User: The target is a bacterial type I site-specific deoxyribonuclease, with this sequence: MELHLVRLGYPYLSLKDQHWDLETNIFSALFKTAIGKINPDLEETNIDRLLEDVKLALDNEDLGRAFHEKLTARSGIKMIDFENFNNNSLHVVTELTYQNGDEEFRLDIILLVNGMPLVFIEVKKPHNREGMLAERDRINKRFQNSKFRRFVNITQFMIFSNNMEYDDGEVQPIQGAFYASPSYQEPKLNYFREEEILNLTALLKPLSDETELNVLKDNNLEVIRSNPEFITNKDPHRPTNRISTSLLSHERLAFVLRYALAYVFETDGLQKHIMRYPQLFATKAIERKLNDRGRKVIIWPHAGQRQNCARLL

The starting design is a minibinder of 71 residues: SDPNTIVLPPLEFNPEDDAILFQFANDQGYDTTGKQIVVKLVHDEDDGKDYARAYLRDGDDLELILELLVE

Where do they meet?

Expert: The complexes are modelled, so every structure and binding outcome here is a prediction rather than a measurement. The binder's helix lies against a target helix running through Pro278, Ala282, Ile286 and Lys289. Its fourth strand forms backbone hydrogen bonds with target Ile298 and Trp300, and its N-terminal segment reaches target Arg293 and Arg295.

User: Binder Phe24, in the helix, rests against target Pro278, Gln279 and Ala282. What does F24T do?

Expert: It brings a large predicted loss. The mutant cannot be placed reliably on the target, so there are no new contacts to describe. Threonine is probably too small and polar to replace the ring, and its branched side chain is less suited to a helix.

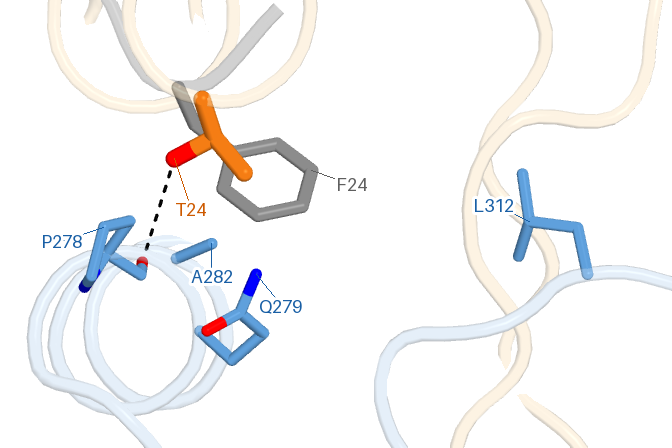
F24T beside target Pro278, Gln279 and Ala282, with the old side chain gray, the new one orange and target residues blue. Throughout, dashed lines are the polar contacts of just the one model drawn; some don't hold up in repeat predictions, and the text doesn't count them.

User: What about F24W, at the same contact?

Expert: Computed binding goes down. Tryptophan still meets target Pro278, Gln279 and Ala282, but the binder shifts and loses N-terminal contacts with target Arg293 and Arg295. This patch seems to suit a ring of phenylalanine's size, and Phe24 stays.

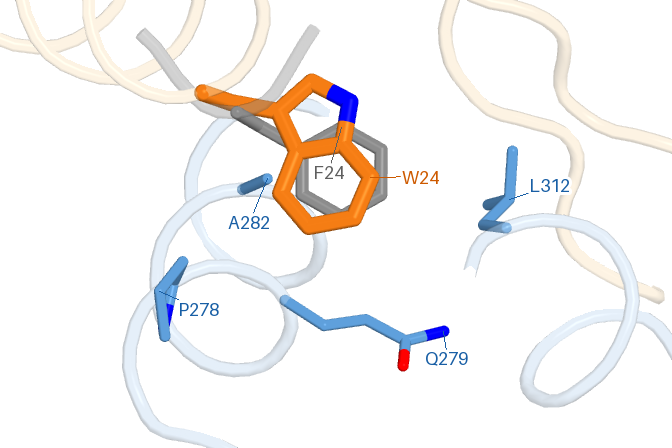
F24W with target Pro278, Gln279 and Ala282.

User: In the binder, helix residue Asp18 forms a salt bridge with target Lys289, and fourth-strand Leu66 touches target Gln279 and Ala282. How do D18N and L66A fare together?

Expert: Predicted affinity is lower. Asn18 keeps a hydrogen bond to target Lys289, while Ala66 contacts target Leu312 instead of the helix. Either the missing charge pair or the smaller hydrophobic surface could be responsible, and this mutant cannot separate them.

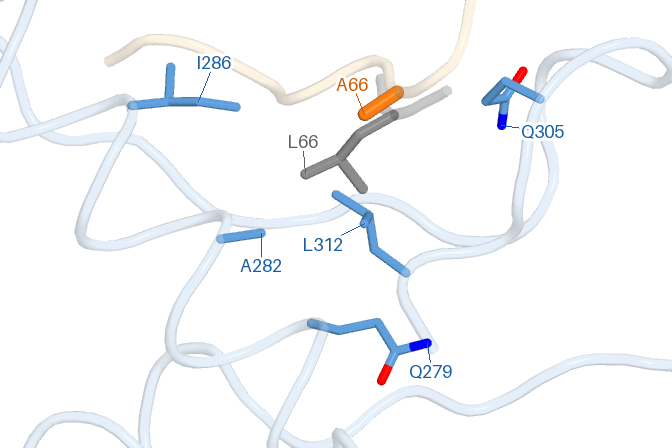
L66A with target Gln279, Ala282 and Leu312.

User: Asp17, in the binder's helix, only grazes target Lys289. What happens with D17R?

Expert: The modelled interaction gets weaker. Arg17 finds no lasting partner, and N-terminal contacts with target Arg293 and Arg295 give way to contacts made by binder Leu11. A positive charge may be unwelcome near target Arg288 and Lys289.

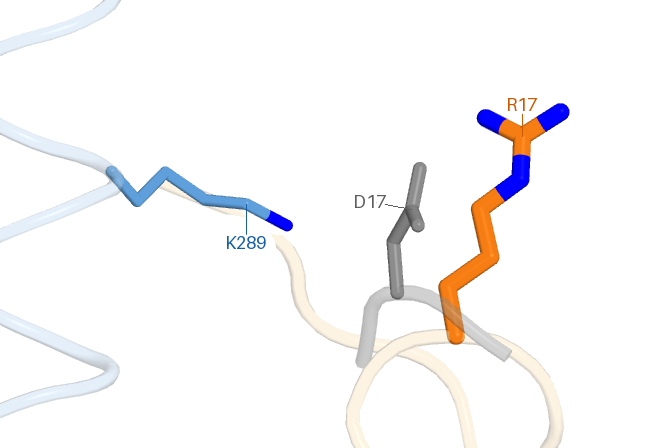
D17R with target Lys289.

User: The binder's terminal Glu71 pairs its backbone with target Ile298 and also touches target Trp300. What does E71D change?

Expert: Computed binding is about the same. Asp71 keeps those contacts and adds a salt bridge to target Arg74, with no evident benefit. Backbone pairing, which either acid can supply, may matter more here. The parent sequence keeps Glu71.

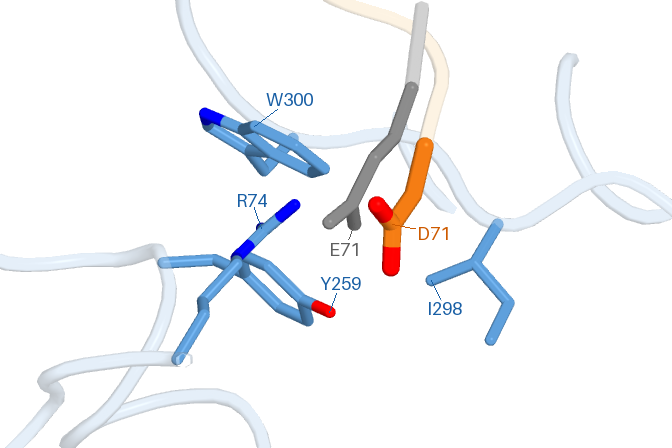
E71D with target Arg74, Ile298 and Trp300.

User: Back at binder Leu66, against target Gln279 and Ala282, what does L66S do alone?

Expert: It gives a predicted loss. Ser66 only brushes target Gln307, and the binder moves, rearranging its N-terminal contacts. Leucine's bulk probably helps seat the strand against the target helix, which also fits the earlier mutant containing L66A.

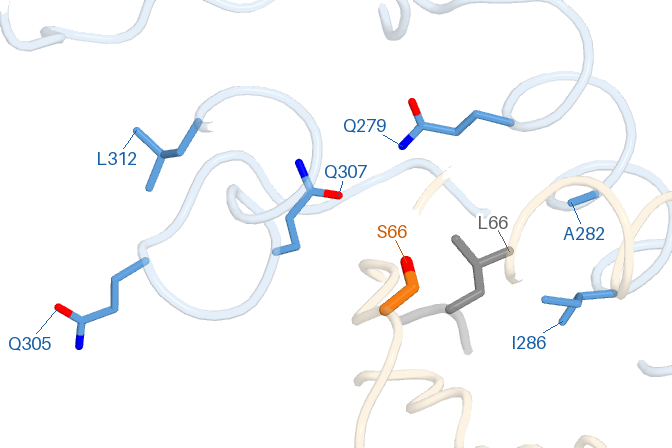
L66S with target Gln279, Ala282 and Gln307.

User: Leu21, in the binder's helix, sits against target Ala282, Ala285 and Ile286. How about L21V?

Expert: Predicted affinity hardly changes. The shorter valine only just reaches those residues, while binder Asp17 gains a salt bridge to target Arg288, perhaps offsetting the looser fit. Leu21 is retained.

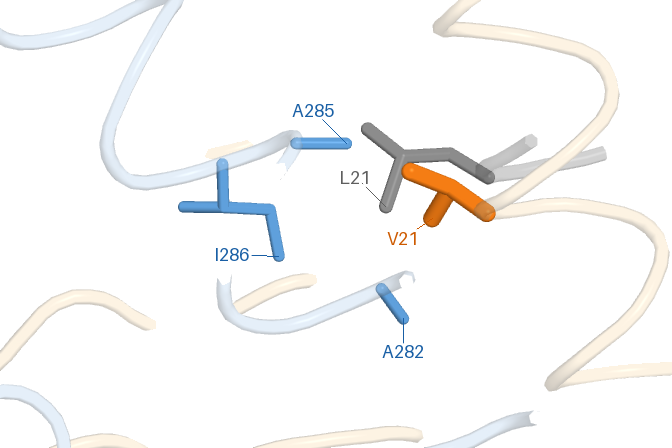
L21V with target Ala282, Ala285 and Ile286.

User: Leu68, on the binder's fourth strand, nestles against target Thr283, Ile286 and Ile299. What follows from L68S?

Expert: Computed binding goes down. Serine makes only glancing contact with target Thr283, Ile299 and Trp300. A small hydroxyl side chain probably leaves this largely hydrophobic spot underfilled.

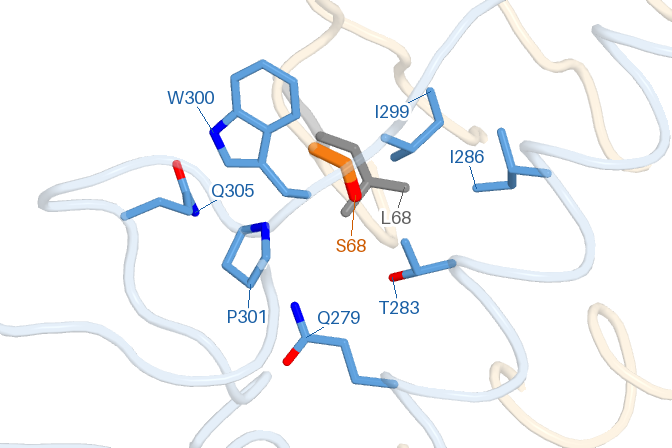
L68S with target Thr283, Ile286, Ile299 and Trp300.

User: Gln23, in the binder's helix, lightly touches target Arg193 and Glu195. What does Q23H do?

Expert: The modelled interaction gets stronger, and Q23H joins the parent sequence. His23 hydrogen-bonds to target Glu195 and lies against target Tyr277 and Pro278. Its ring offers both a polar edge and a flat face, which likely suits this mixed surface.

The binder also shifts. Its Asp17 and Asp27 form salt bridges with target Arg288 and Arg276, respectively, and its Leu11 meets target Lys289. N-terminal contacts with target Arg293 and Arg295 disappear, so their loss alone is unlikely to explain the earlier setbacks.

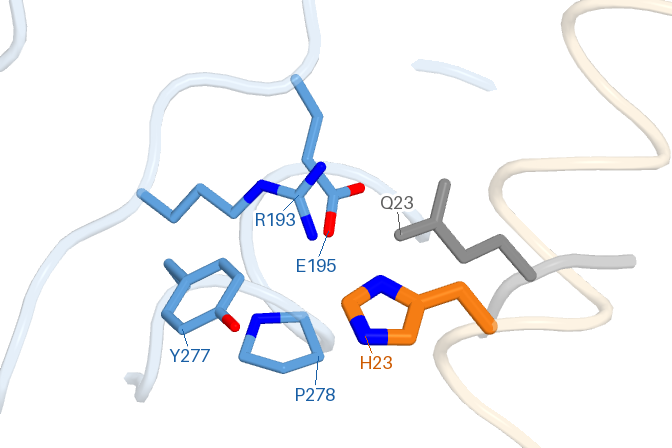
Q23H with target Arg193, Glu195, Tyr277 and Pro278.

User: Leu69, on the binder's fourth strand, touches target Trp300 and pairs with its backbone. What about L69Y?

Expert: Computed binding stays level with the parent sequence. Tyr69 keeps the pairing, reaches target Pro301 and hydrogen-bonds to target His302, but binder Glu71 loses a hydrogen bond to target Trp300. These changes may cancel, and Leu69 stays.

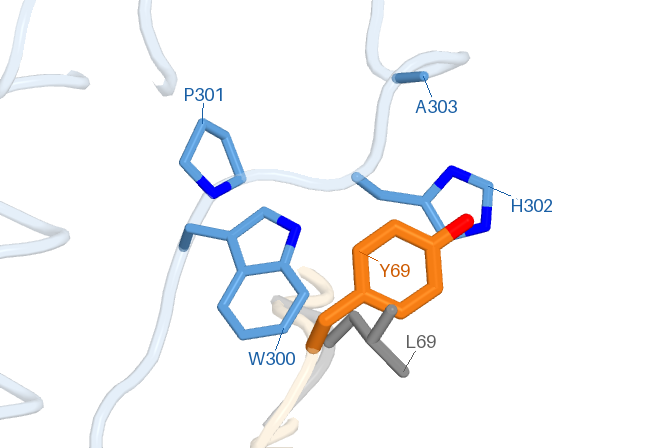
L69Y with target Trp300, Pro301 and His302.

User: Asn14 sits in a binder loop, with no consistent target contact. How does N14T fare?

Expert: Predicted affinity is higher, so N14T is carried forward. Thr14 has no regular partner either. Elsewhere, binder Asp50 gains a salt bridge to target Arg295 and binder Glu71 settles against target Ile298, while some contacts with target His302 and Ala282 are lost. An indirect effect through loop shape is possible, but the contacts do not establish a cause.

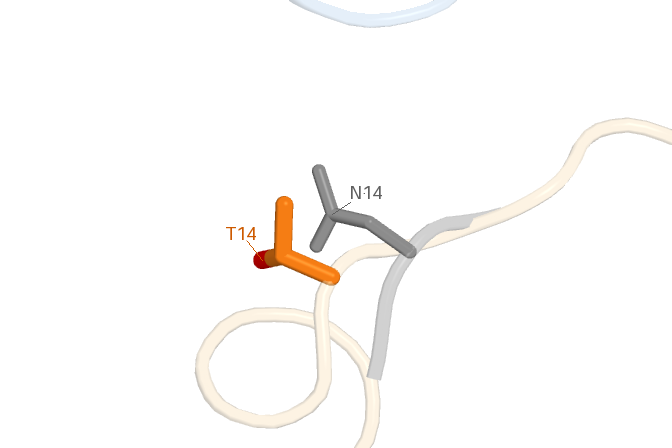
N14T, with no target residue close enough to draw.

User: In the binder's helix, Glu16 has no stable target partner, while Asp17 now touches target Ala285 and pairs with target Arg288. What do E16R and D17E do together?

Expert: Computed binding goes down sharply. Arg16 just grazes target Ile197, and Glu17 holds neither of aspartate's contacts. The binder moves, and its residues 11 to 13 lose contacts with target Ile286 and Lys289. The lost salt bridge and loop contacts plausibly contribute, though neither substitution can be singled out.

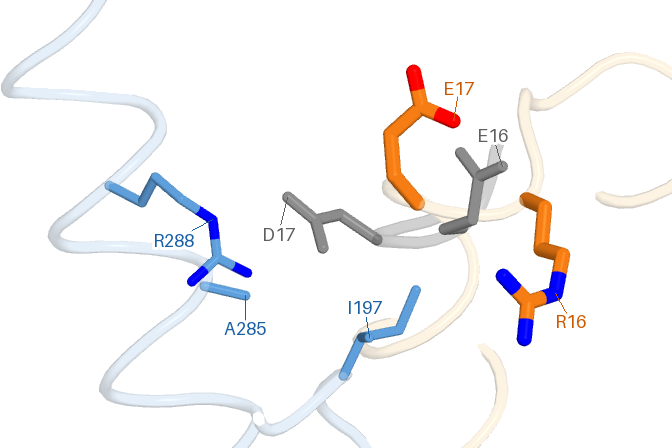
E16R and D17E with target Ile197, Ala285 and Arg288.

User: And E16R with E45P, which lies in a binder loop? Neither glutamate keeps up a contact with the target.

Expert: The modelled interaction gets weaker. Neither new residue engages the target, yet the binder shifts and its residues 11 to 13 again lose contacts. E16R is common to both mutants, which makes the charge reversal a suspect, although each also carries another substitution.

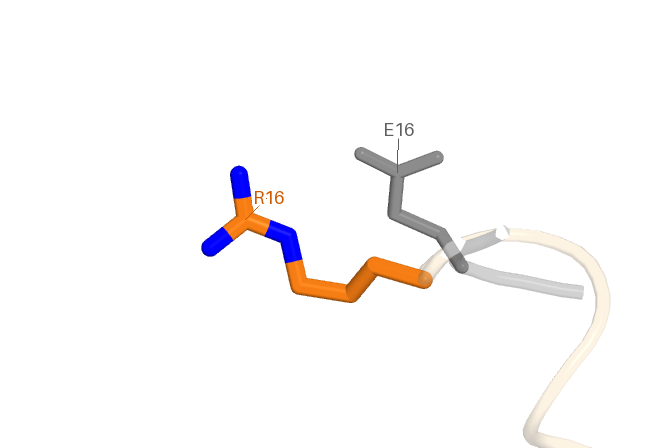
E16R, with no target residue near enough to show.

User: Binder Pro9, in the first strand, and Tyr30, in a loop, also lack persistent target contacts. What comes of P9A with Y30F?

Expert: There is a predicted gain, and both enter the parent sequence. Ala9 brushes target Arg293, while Phe30 has no lasting contact. Binder Ile20 gains contact with target Ala282 and binder Glu71 gains a backbone hydrogen bond to target Arg295, while binder Val39 leaves target Ile286. The benefit may be indirect and cannot be assigned to either substitution.

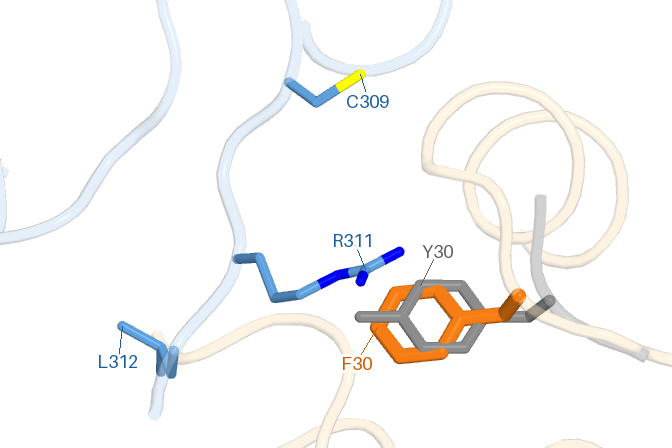
Y30F with target Cys309, Arg311 and Leu312.

User: Binder Asp17 still touches target Ala285 and pairs with target Arg288. What does D17E do by itself?

Expert: Predicted affinity is essentially unchanged. Glu17 forms a salt bridge with target Lys289 instead, so either acid seems able to find a basic partner. This suggests D17E alone does not explain the large loss alongside E16R, although the parent sequence now differs. Asp17 stays.

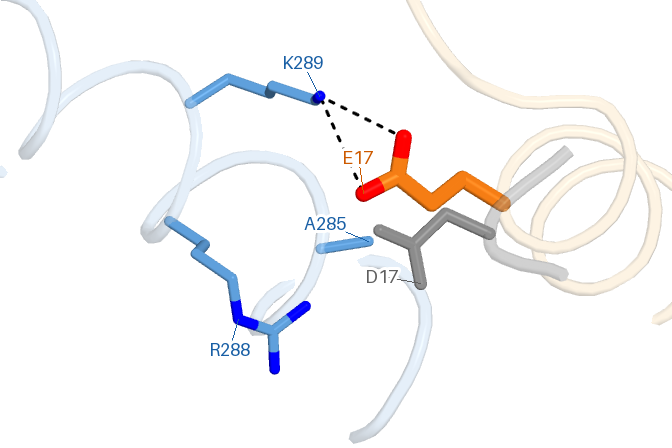
D17E with target Ala285, Arg288 and Lys289.

User: Binder Leu68 now lies against target Thr283, Ile286 and Val297. What about L68Q?

Expert: The predicted loss is large. Gln68 only skims target Thr283 and Ile299, the binder shifts, and its Leu11 and Leu41 lose contact with target Leu290. Together with L68S, this suggests that the position needs hydrophobic bulk, since a longer polar side chain does not serve either.

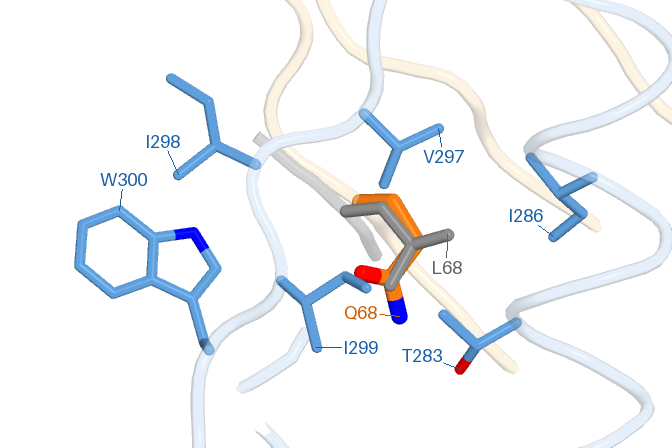
L68Q with target Thr283, Ile286, Val297 and Ile299.

User: Which design comes out best overall?

Expert: The one carrying P9A, N14T, Q23H and Y30F. Its predicted affinity is much higher than the starting design's, and its interface is modelled with confidence. Its sequence is: SDPNTIVLAPLEFTPEDDAILFHFANDQGFDTTGKQIVVKLVHDEDDGKDYARAYLRDGDDLELILELLVE

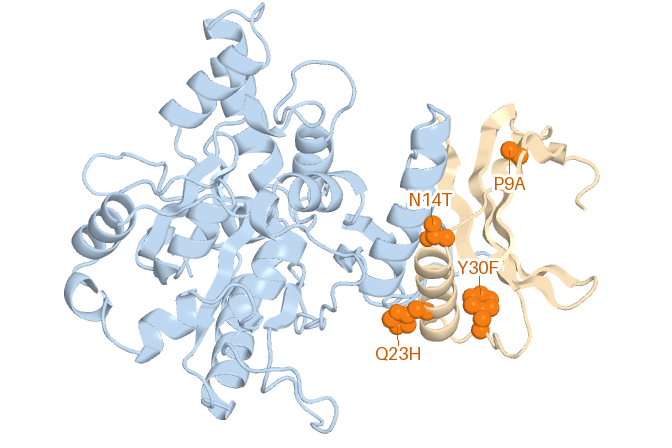
The whole final complex, with the target pale blue, the binder pale orange and side chains that differ from the start as orange spheres.

User: What does this target want from a binder?

Expert: The predictions favor a hydrophobic center against the target helix. The clearest requirements are binder Phe24, a medium-sized aromatic over target Pro278 and Ala282, and binder Leu68, an aliphatic side chain against target Thr283, Ile286 and Val297. Binder Ile20 and Leu21 extend that surface, with valine tolerated at position 21, and binder Leu11, Leu41 and Val70 gather around target Leu290.

At the edges, they favor histidine at binder position 23, meeting target Glu195 and Tyr277, and an acid at position 17, facing target Arg288 or Lys289. Binder Asp27 and Asp50 add modelled salt bridges, though no substitution tests them. Binder positions 69 and 71 pair with the target backbone and tolerate the side chains tried. Binder Thr14, and Ala9 together with Phe30, are favored for less clear reasons.

The predictions argue against threonine or tryptophan at binder position 24, polar residues at 68, small residues at 66, and arginine at 17 or, less certainly, at 16.